# Designing a minibinder against a DinB-like protein

The target was a DinB-like domain-containing protein from the Bacteroidota/Chlorobiota group.

Target sequence: MRGSVEGKRMYGLFEDLYDGEPWLGVNMMSNLRKISASQAAARPLENCNTIWEITQHMILWRENVLERLHDKVLMSPEDNYIEKVLDTSSGAWEAVLQELKKSQQDWKAYLENVREEELNKVYGPNNQDYYKHIHGILQHDAYHLGQIILLLKFV

Starting binder: MSRKEALEILDQLIEFYKKRNPEAYEETKELRAEVAAIGDPDIEFDTDDPIYQAVNEYGSEATKPPV

All structures and outcomes below came from computational prediction, not measurement, and real binding may differ.

## Gln12Val + Phe16Trp + Pro66Phe

In the binder's first helix, Gln12 lay against the target's Val73 and Met75, and Phe16 against Met75. Pro66, in the binder's tail, rested on the target's Trp61 and His140. The variant ranked about the same, so the starting binder remained the working design.

Val12 and Trp16 kept the old contacts, and Trp16 added a hydrogen bond to the backbone of the target's Ser76. Phe66 shifted to the target's Asn80, while binder Pro65 took over Trp61 and Val67 reached the target's His144. Gains and losses may have cancelled.

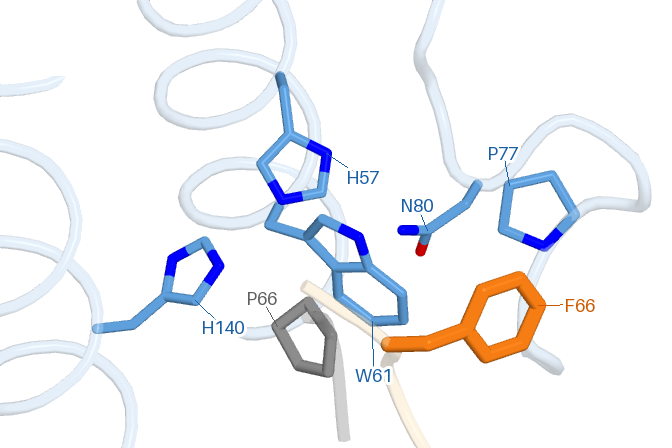
Pro66Phe near the target's Trp61, Asn80 and His140, with the old side chain gray, the new one orange and target residues blue. These views use one predicted model apiece and draw its polar contacts as dashes; some don't hold up in repeat predictions, and the text doesn't count them.

## Phe16Met

The ring of Phe16 sat against the target's Met75. With methionine there, predicted binding was far weaker, and the variant was dropped. The binder could no longer be placed reliably. A flexible chain may cradle Met75 less well than a flat ring does.

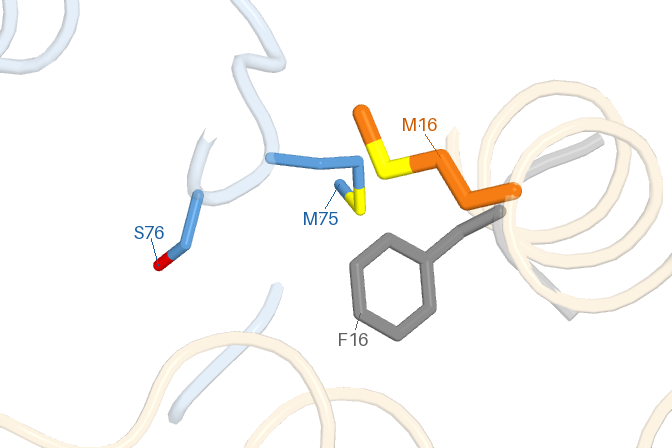
Phe16Met laid onto the earlier design's pose, beside the target's Met75 and Ser76.

## Ile9Val + Lys64Val + Val67Thr

Ile9, in the first helix, contacted the target's Val73, Gly124 and Pro125. In the tail, the backbones of Lys64 and Val67 hydrogen-bonded to the target's Ser76 and Asn80, respectively. This variant ranked worse and was set aside. Its position on the target was uncertain. Shortening Ile9 might have loosened a nonpolar contact, but the tail replacements could equally have been responsible.

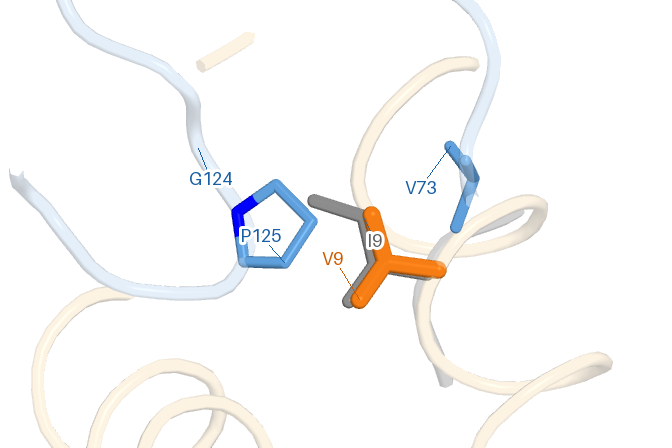
Ile9Val with the target's Val73, Gly124 and Pro125.

## Pro66Gly

Pro66 leaned on the target's Trp61 and His140. The glycine variant was predicted to bind better and became the working design.

Gly66 formed a backbone hydrogen bond to the target's Asn80, and binder Pro65 moved onto Trp61. Removing proline's rigid ring probably let the tail settle more comfortably. Phe66 had accompanied a similar rearrangement without a net gain, so glycine's small size or flexibility may also have mattered.

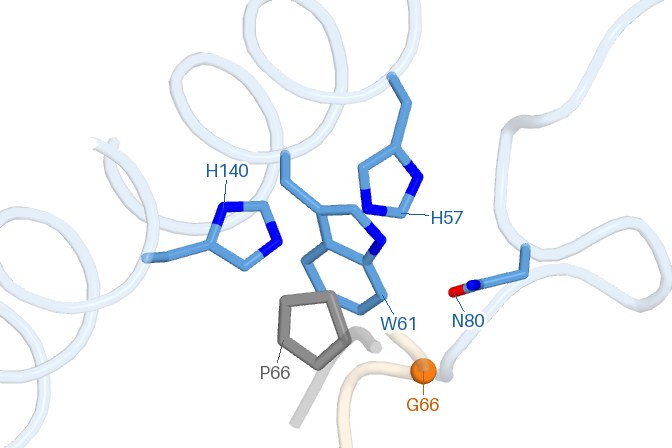
Pro66Gly among the target's His57, Trp61, Asn80 and His140.

## Arg20His + Thr63Tyr + Gly66Ser

Arg20, in the first helix, touched the target's Glu78, and Gly66 bonded to its Asn80. Thr63, ending the third helix, lay against the target's Arg68 and Met75 and hydrogen-bonded to Arg68, Ser76 and Asn126. The combination ranked far worse and was discarded. No dependable binding arrangement emerged. Tyrosine may have been too large for threonine's closely surrounded site, although its effect was not isolated.

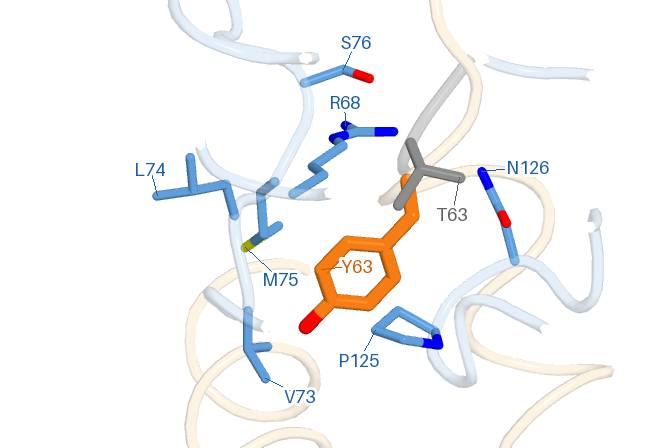
Thr63Tyr with the target's Arg68, Met75, Ser76 and Asn126.

## Glu5Ile + Glu8Met + Phe16Ser

Along the first helix, Glu5 grazed the target's Gly124, Glu8 lay against Val73, and Phe16 met Met75 and Ser76. Predicted binding was weaker, leaving the working design unchanged.

Ile5 made no consistent contact, Met8 only brushed Val73, and Ser16 kept Met75 but lost Ser76. Thinner coverage of this target loop was a plausible cause.

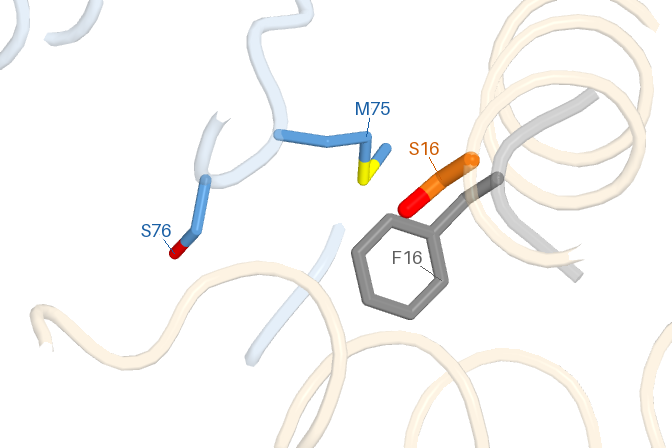
Phe16Ser beside the target's Met75 and Ser76.

## Leu13Arg

Leu13, in the first helix, rested against the target's Met75. Arginine here ranked far worse and was not kept. The prediction found no trustworthy placement, probably because a long, charged side chain fitted poorly where leucine had offered a nonpolar surface.

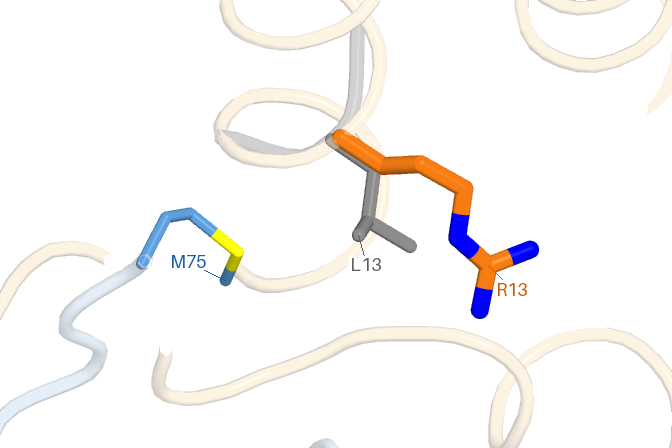
Leu13Arg laid onto the earlier design's pose, next to the target's Met75.

## Thr47Ser

Thr47 lay in a binder loop and had no lasting contact with the target. The ranking was essentially unchanged, and threonine stayed. Ser47 also remained off the interface, where losing a methyl group would be expected to matter little.

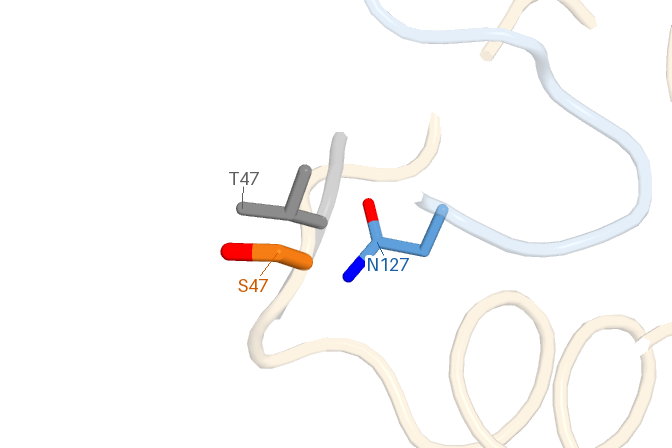
Thr47Ser with the target's Asn127.

## Gln12Leu + Ala62Leu + Lys64Ala

Gln12 touched the target's Val73 and Met75. Ala62, in the third helix, also touched Met75, and both it and Lys64 hydrogen-bonded through their backbones to the target's Ser76. The variant was predicted to bind far worse and was abandoned. The model could not settle on a pose. One possibility was that leucine at 62 crowded the close approach of the two backbones.

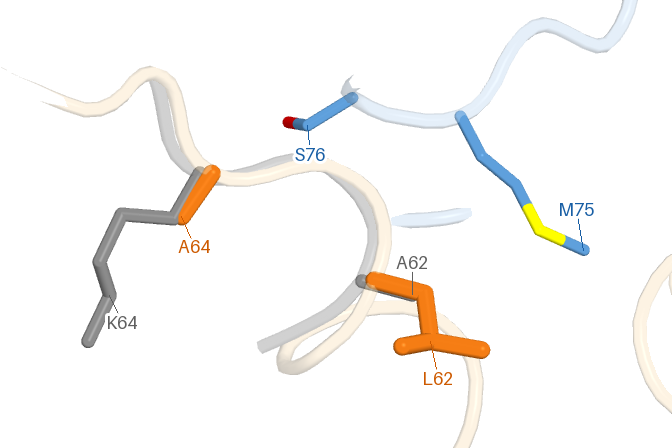
Ala62Leu + Lys64Ala near the target's Met75 and Ser76.

## Gln12Arg + Tyr52His + Ala62Ser

Gln12 and Ala62 both contacted the target's Met75, with Gln12 also reaching Val73 and Ala62 bonding to Ser76. Tyr52, in the third helix, lay against the target's Asn127 and hydrogen-bonded to it. These replacements ranked far worse and were not retained. The docking was again unreliable. Added polarity around Met75 could have contributed, as could histidine's shorter reach toward Asn127.

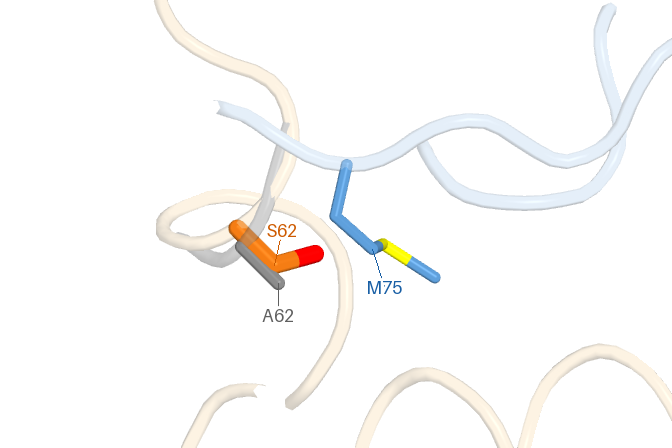
Ala62Ser beside the target's Met75.

## Gln12Ala + Phe16His + Pro65Leu

Gln12 contacted the target's Val73 and Met75, Phe16 its Met75 and Ser76, and Pro65 its Trp61. Predicted binding was stronger, and all three replacements entered the working design.

Ala12 and His16 each kept only Met75, while Leu65 spanned the target's Trp61, Gly136 and His140. The backbone of Gly66 switched from Asn80 to His140, and that of Val67 took up Asn80. Binder Thr63 stopped pressing against the target's Arg68 but kept its hydrogen bond there. Leucine probably filled the space against the target's helices better than proline, though the gain belonged to the set.

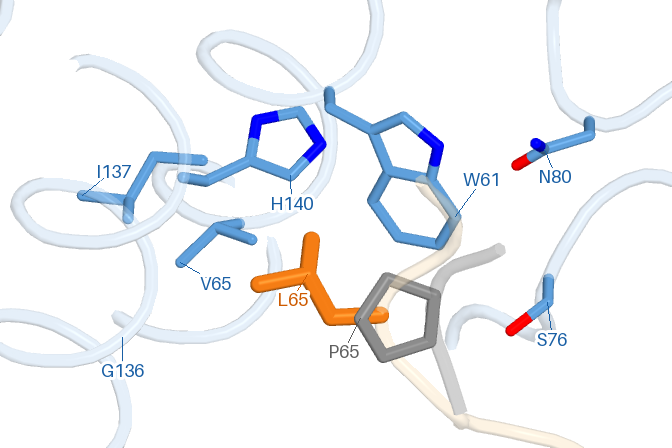
Pro65Leu with the target's Trp61, Gly136 and His140.

## Glu5Leu + Glu15Lys + Val55Ile

Glu5 and Glu15, in the first helix, had no persistent target contacts, and Val55, in the third, only skimmed the target's Pro125. The variant ranked better and was carried forward as the working design.

Leu5 lightly touched the target's Val73, Lys15 stayed clear, and Ile55 still just skimmed Pro125. These contacts did not explain the improvement, which may have come from the binder's own packing or overall charge.

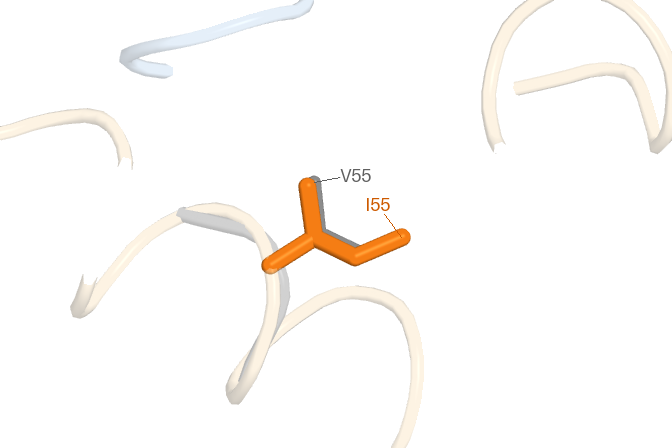
Val55Ile, with no target residue close enough to be drawn.

## Ala62Ile

Ala62 made backbone hydrogen bonds with the target's Ser76. With isoleucine, the binder was predicted to bind far worse, so alanine stayed.

Ile62 kept those bonds and touched the target's Met75, and binder Arg20 gained a salt bridge to the target's Glu78. The contacts therefore gave no explanation. A bulky side chain, branched next to the backbone, may have strained the helix end or its fit against the target.

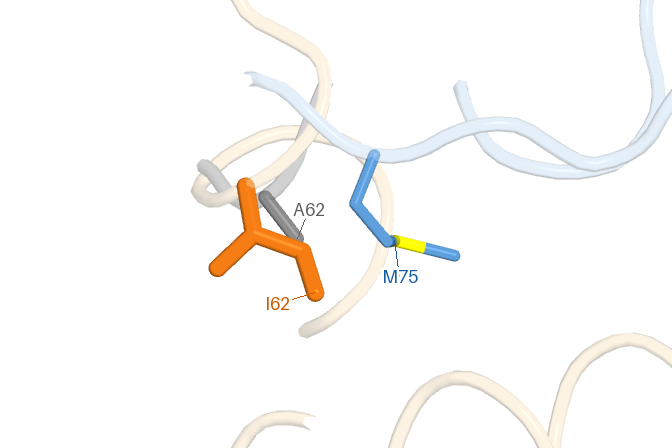
Ala62Ile next to the target's Met75.

## His16Phe + Tyr52Val + Leu65Pro

His16 met the target's Met75, Tyr52 bonded to its Asn127, and Leu65 covered its Trp61, Gly136 and His140. This variant ranked far worse and was rejected.

Phe16 regained Ser76, but Val52 lost Asn127, and Pro65 reached only Trp61. Gly66 returned from the target's His140 to Asn80, and Val67 lost its bond there. The losses at 52 and 65 were both likely contributors.

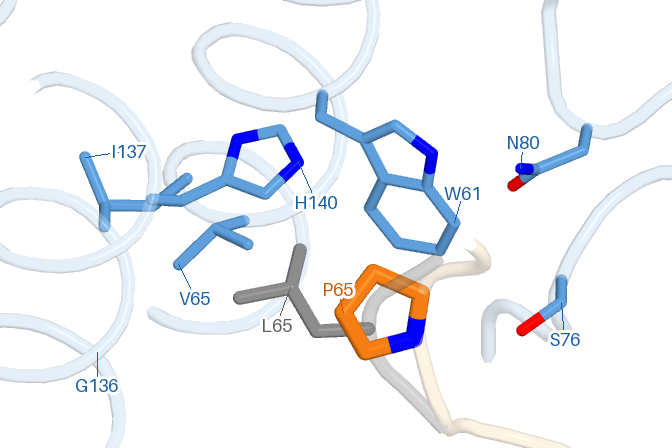
Leu65Pro with the target's Trp61, Asn80, Gly136 and His140.

## Ser60Thr + Lys64Tyr + Gly66Asn

Ser60, in the third helix, brushed the target's Pro125 and Asn126. The backbone of Lys64 bonded to the target's Ser76, and that of Gly66 to His57 and His140. The variant was predicted to bind worse and went no further.

Thr60 and Tyr64 preserved the old contacts, and Thr63 again pressed on the target's Arg68. Asn66 bonded to Asn80 instead of the histidines, while Leu65 lost Gly136 and Val67 lost Asn80. A side chain at 66 may have pushed the tail out of its seat.

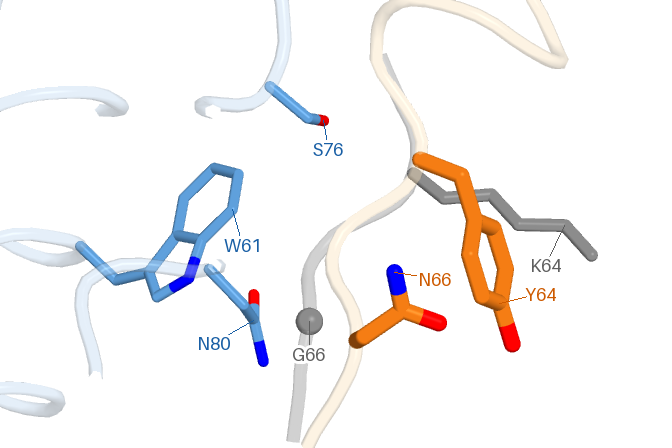
Gly66Asn + Lys64Tyr near the target's Trp61, Ser76 and Asn80.

## Ala62Glu + Thr63Trp + Val67Thr

Ala62 bonded to the target's Ser76. Thr63 touched the target's Met75 and bonded to Arg68 and Asn126, while Val67 bonded to Asn80 and lay against Tyr143. Predicted binding became far weaker, and the working design stood. No credible pose was found. As in earlier variants, enlarging 62 or 63 may have overfilled a tight junction.

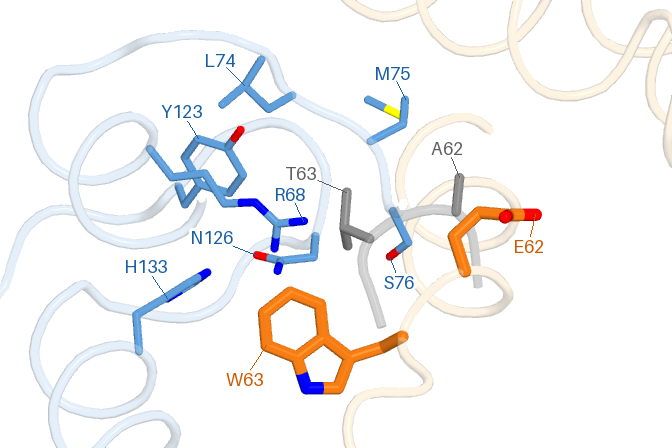
Thr63Trp + Ala62Glu laid onto the earlier design's pose, near the target's Arg68, Met75, Ser76 and Asn126.

## Glu8Ala + Ala12Gly + Leu65Pro

Glu8 lay against the target's Val73, Ala12 against Met75, and Leu65 against Trp61, Gly136 and His140. The result ranked far worse and was not adopted.

Ala8 and Gly12 scarcely reached their partners, and glycine may also have destabilized the helix. Pro65 again held only Trp61, Gly66 traded the target's histidines for Asn80, and Val67 lost that bond. The repeated rearrangement suggested that Leu65 helped position the whole tail.

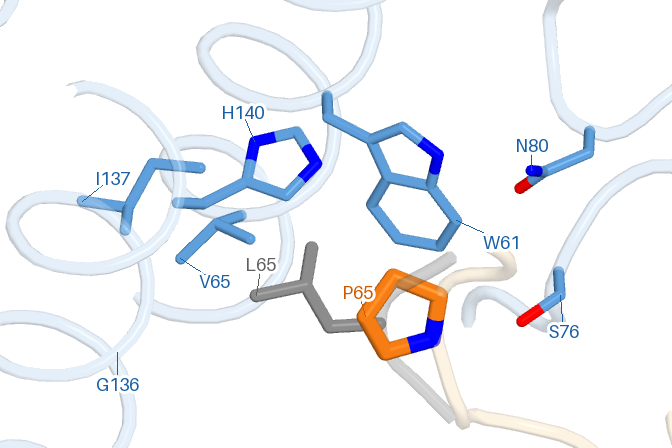
Leu65Pro among the target's Trp61, Asn80, Gly136 and His140.

## Ser60Asn + Ala62Val + Val67Trp

Ser60 grazed the target's Pro125 and Asn126, Ala62 bonded to Ser76, and Val67 engaged Asn80 and Tyr143. This combination was predicted to bind far worse and was left behind.

Asn60 settled against Asn126, Val62 touched Met75, and Trp67 spread over the target's Asn49, Ile82, Tyr143 and His144. Binder Arg20 and Gly66 gained bonds to Glu78 and Asn80, respectively. However, Ala12, His16 and Thr63 all lost Met75. Valine at 62 may have wedged them away, at a cost the new contacts could not repay.

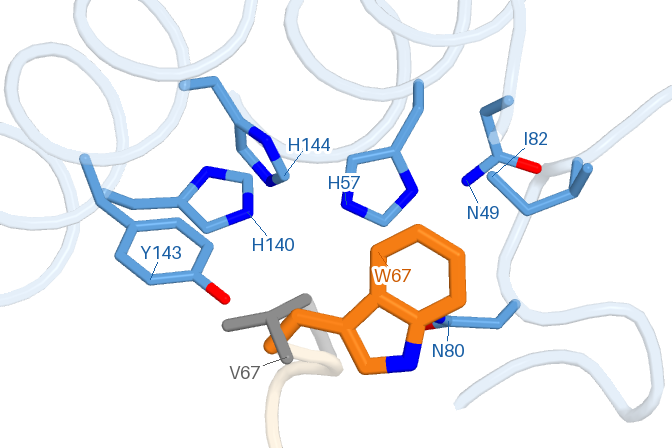
Val67Trp with the target's Asn49, Ile82, Tyr143 and His144.

## Leu13Pro + Tyr52Phe + Val67Tyr

Leu13 contacted the target's Met75, Tyr52 its Asn127, and Val67 its Asn80 and Tyr143. The variant ranked far worse and was not taken up. Its placement was unresolved. Proline probably disrupted the first helix, and phenylalanine lacked tyrosine's hydrogen-bonding hydroxyl, but neither effect was tested alone.

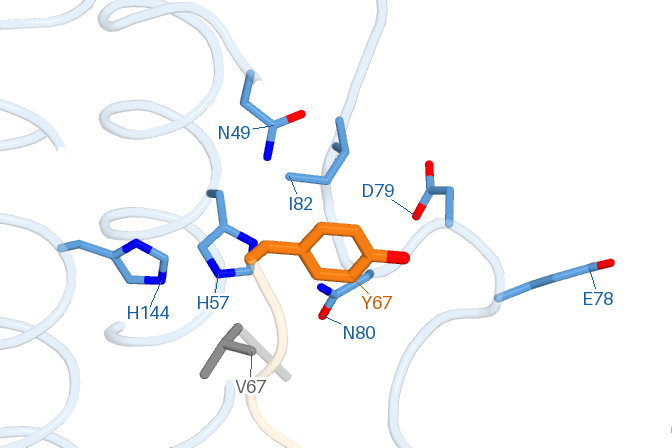
Val67Tyr laid onto the earlier design's pose, near the target's Asn49, Asn80, Ile82 and His144.

## The final design

The best design carried Glu5Leu + Gln12Ala + Glu15Lys + Phe16His + Val55Ile + Pro65Leu + Pro66Gly. It ranked far better than the start, and its interface was predicted with confidence.

Final binder: MSRKLALEILDALIKHYKKRNPEAYEETKELRAEVAAIGDPDIEFDTDDPIYQAINEYGSEATKLGV

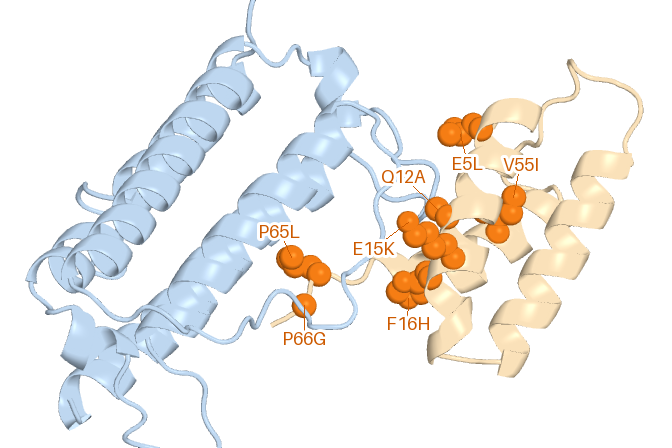
The final complex, with the target pale blue, the binder pale orange and side chains that differ from the start as orange spheres.

## What the target wants from a binder

The predictions favored a close, largely nonpolar fit around the target's Val73 and Met75. That meant binder Ile9 and Leu13, with alanine acceptable at 12 and a ring such as histidine at 16. Arginine at 13 and methionine at 16 were each strongly disfavored.

In the third helix, the favored designs kept Tyr52 bonded to the target's Asn127 and Asn56 bonded to the backbone of its Gly124 and Pro125, although Asn56 was never varied. They also kept Ala62 against the target's Ser76 and the small, polar Thr63 bonded to Arg68 and Asn126. Every variant that enlarged 62 or 63 ranked far worse, though only Ala62Ile was tested alone.

In the tail, the predictions favored leucine at 65 against the target's Trp61, Gly136 and His140, then glycine at 66 beside His57 and His140. Backbone bonds from Lys64 and Val67 to the target's Ser76 and Asn80 completed the fit. They argued against proline at 65 or 66, and against adding bulk merely to gain contacts.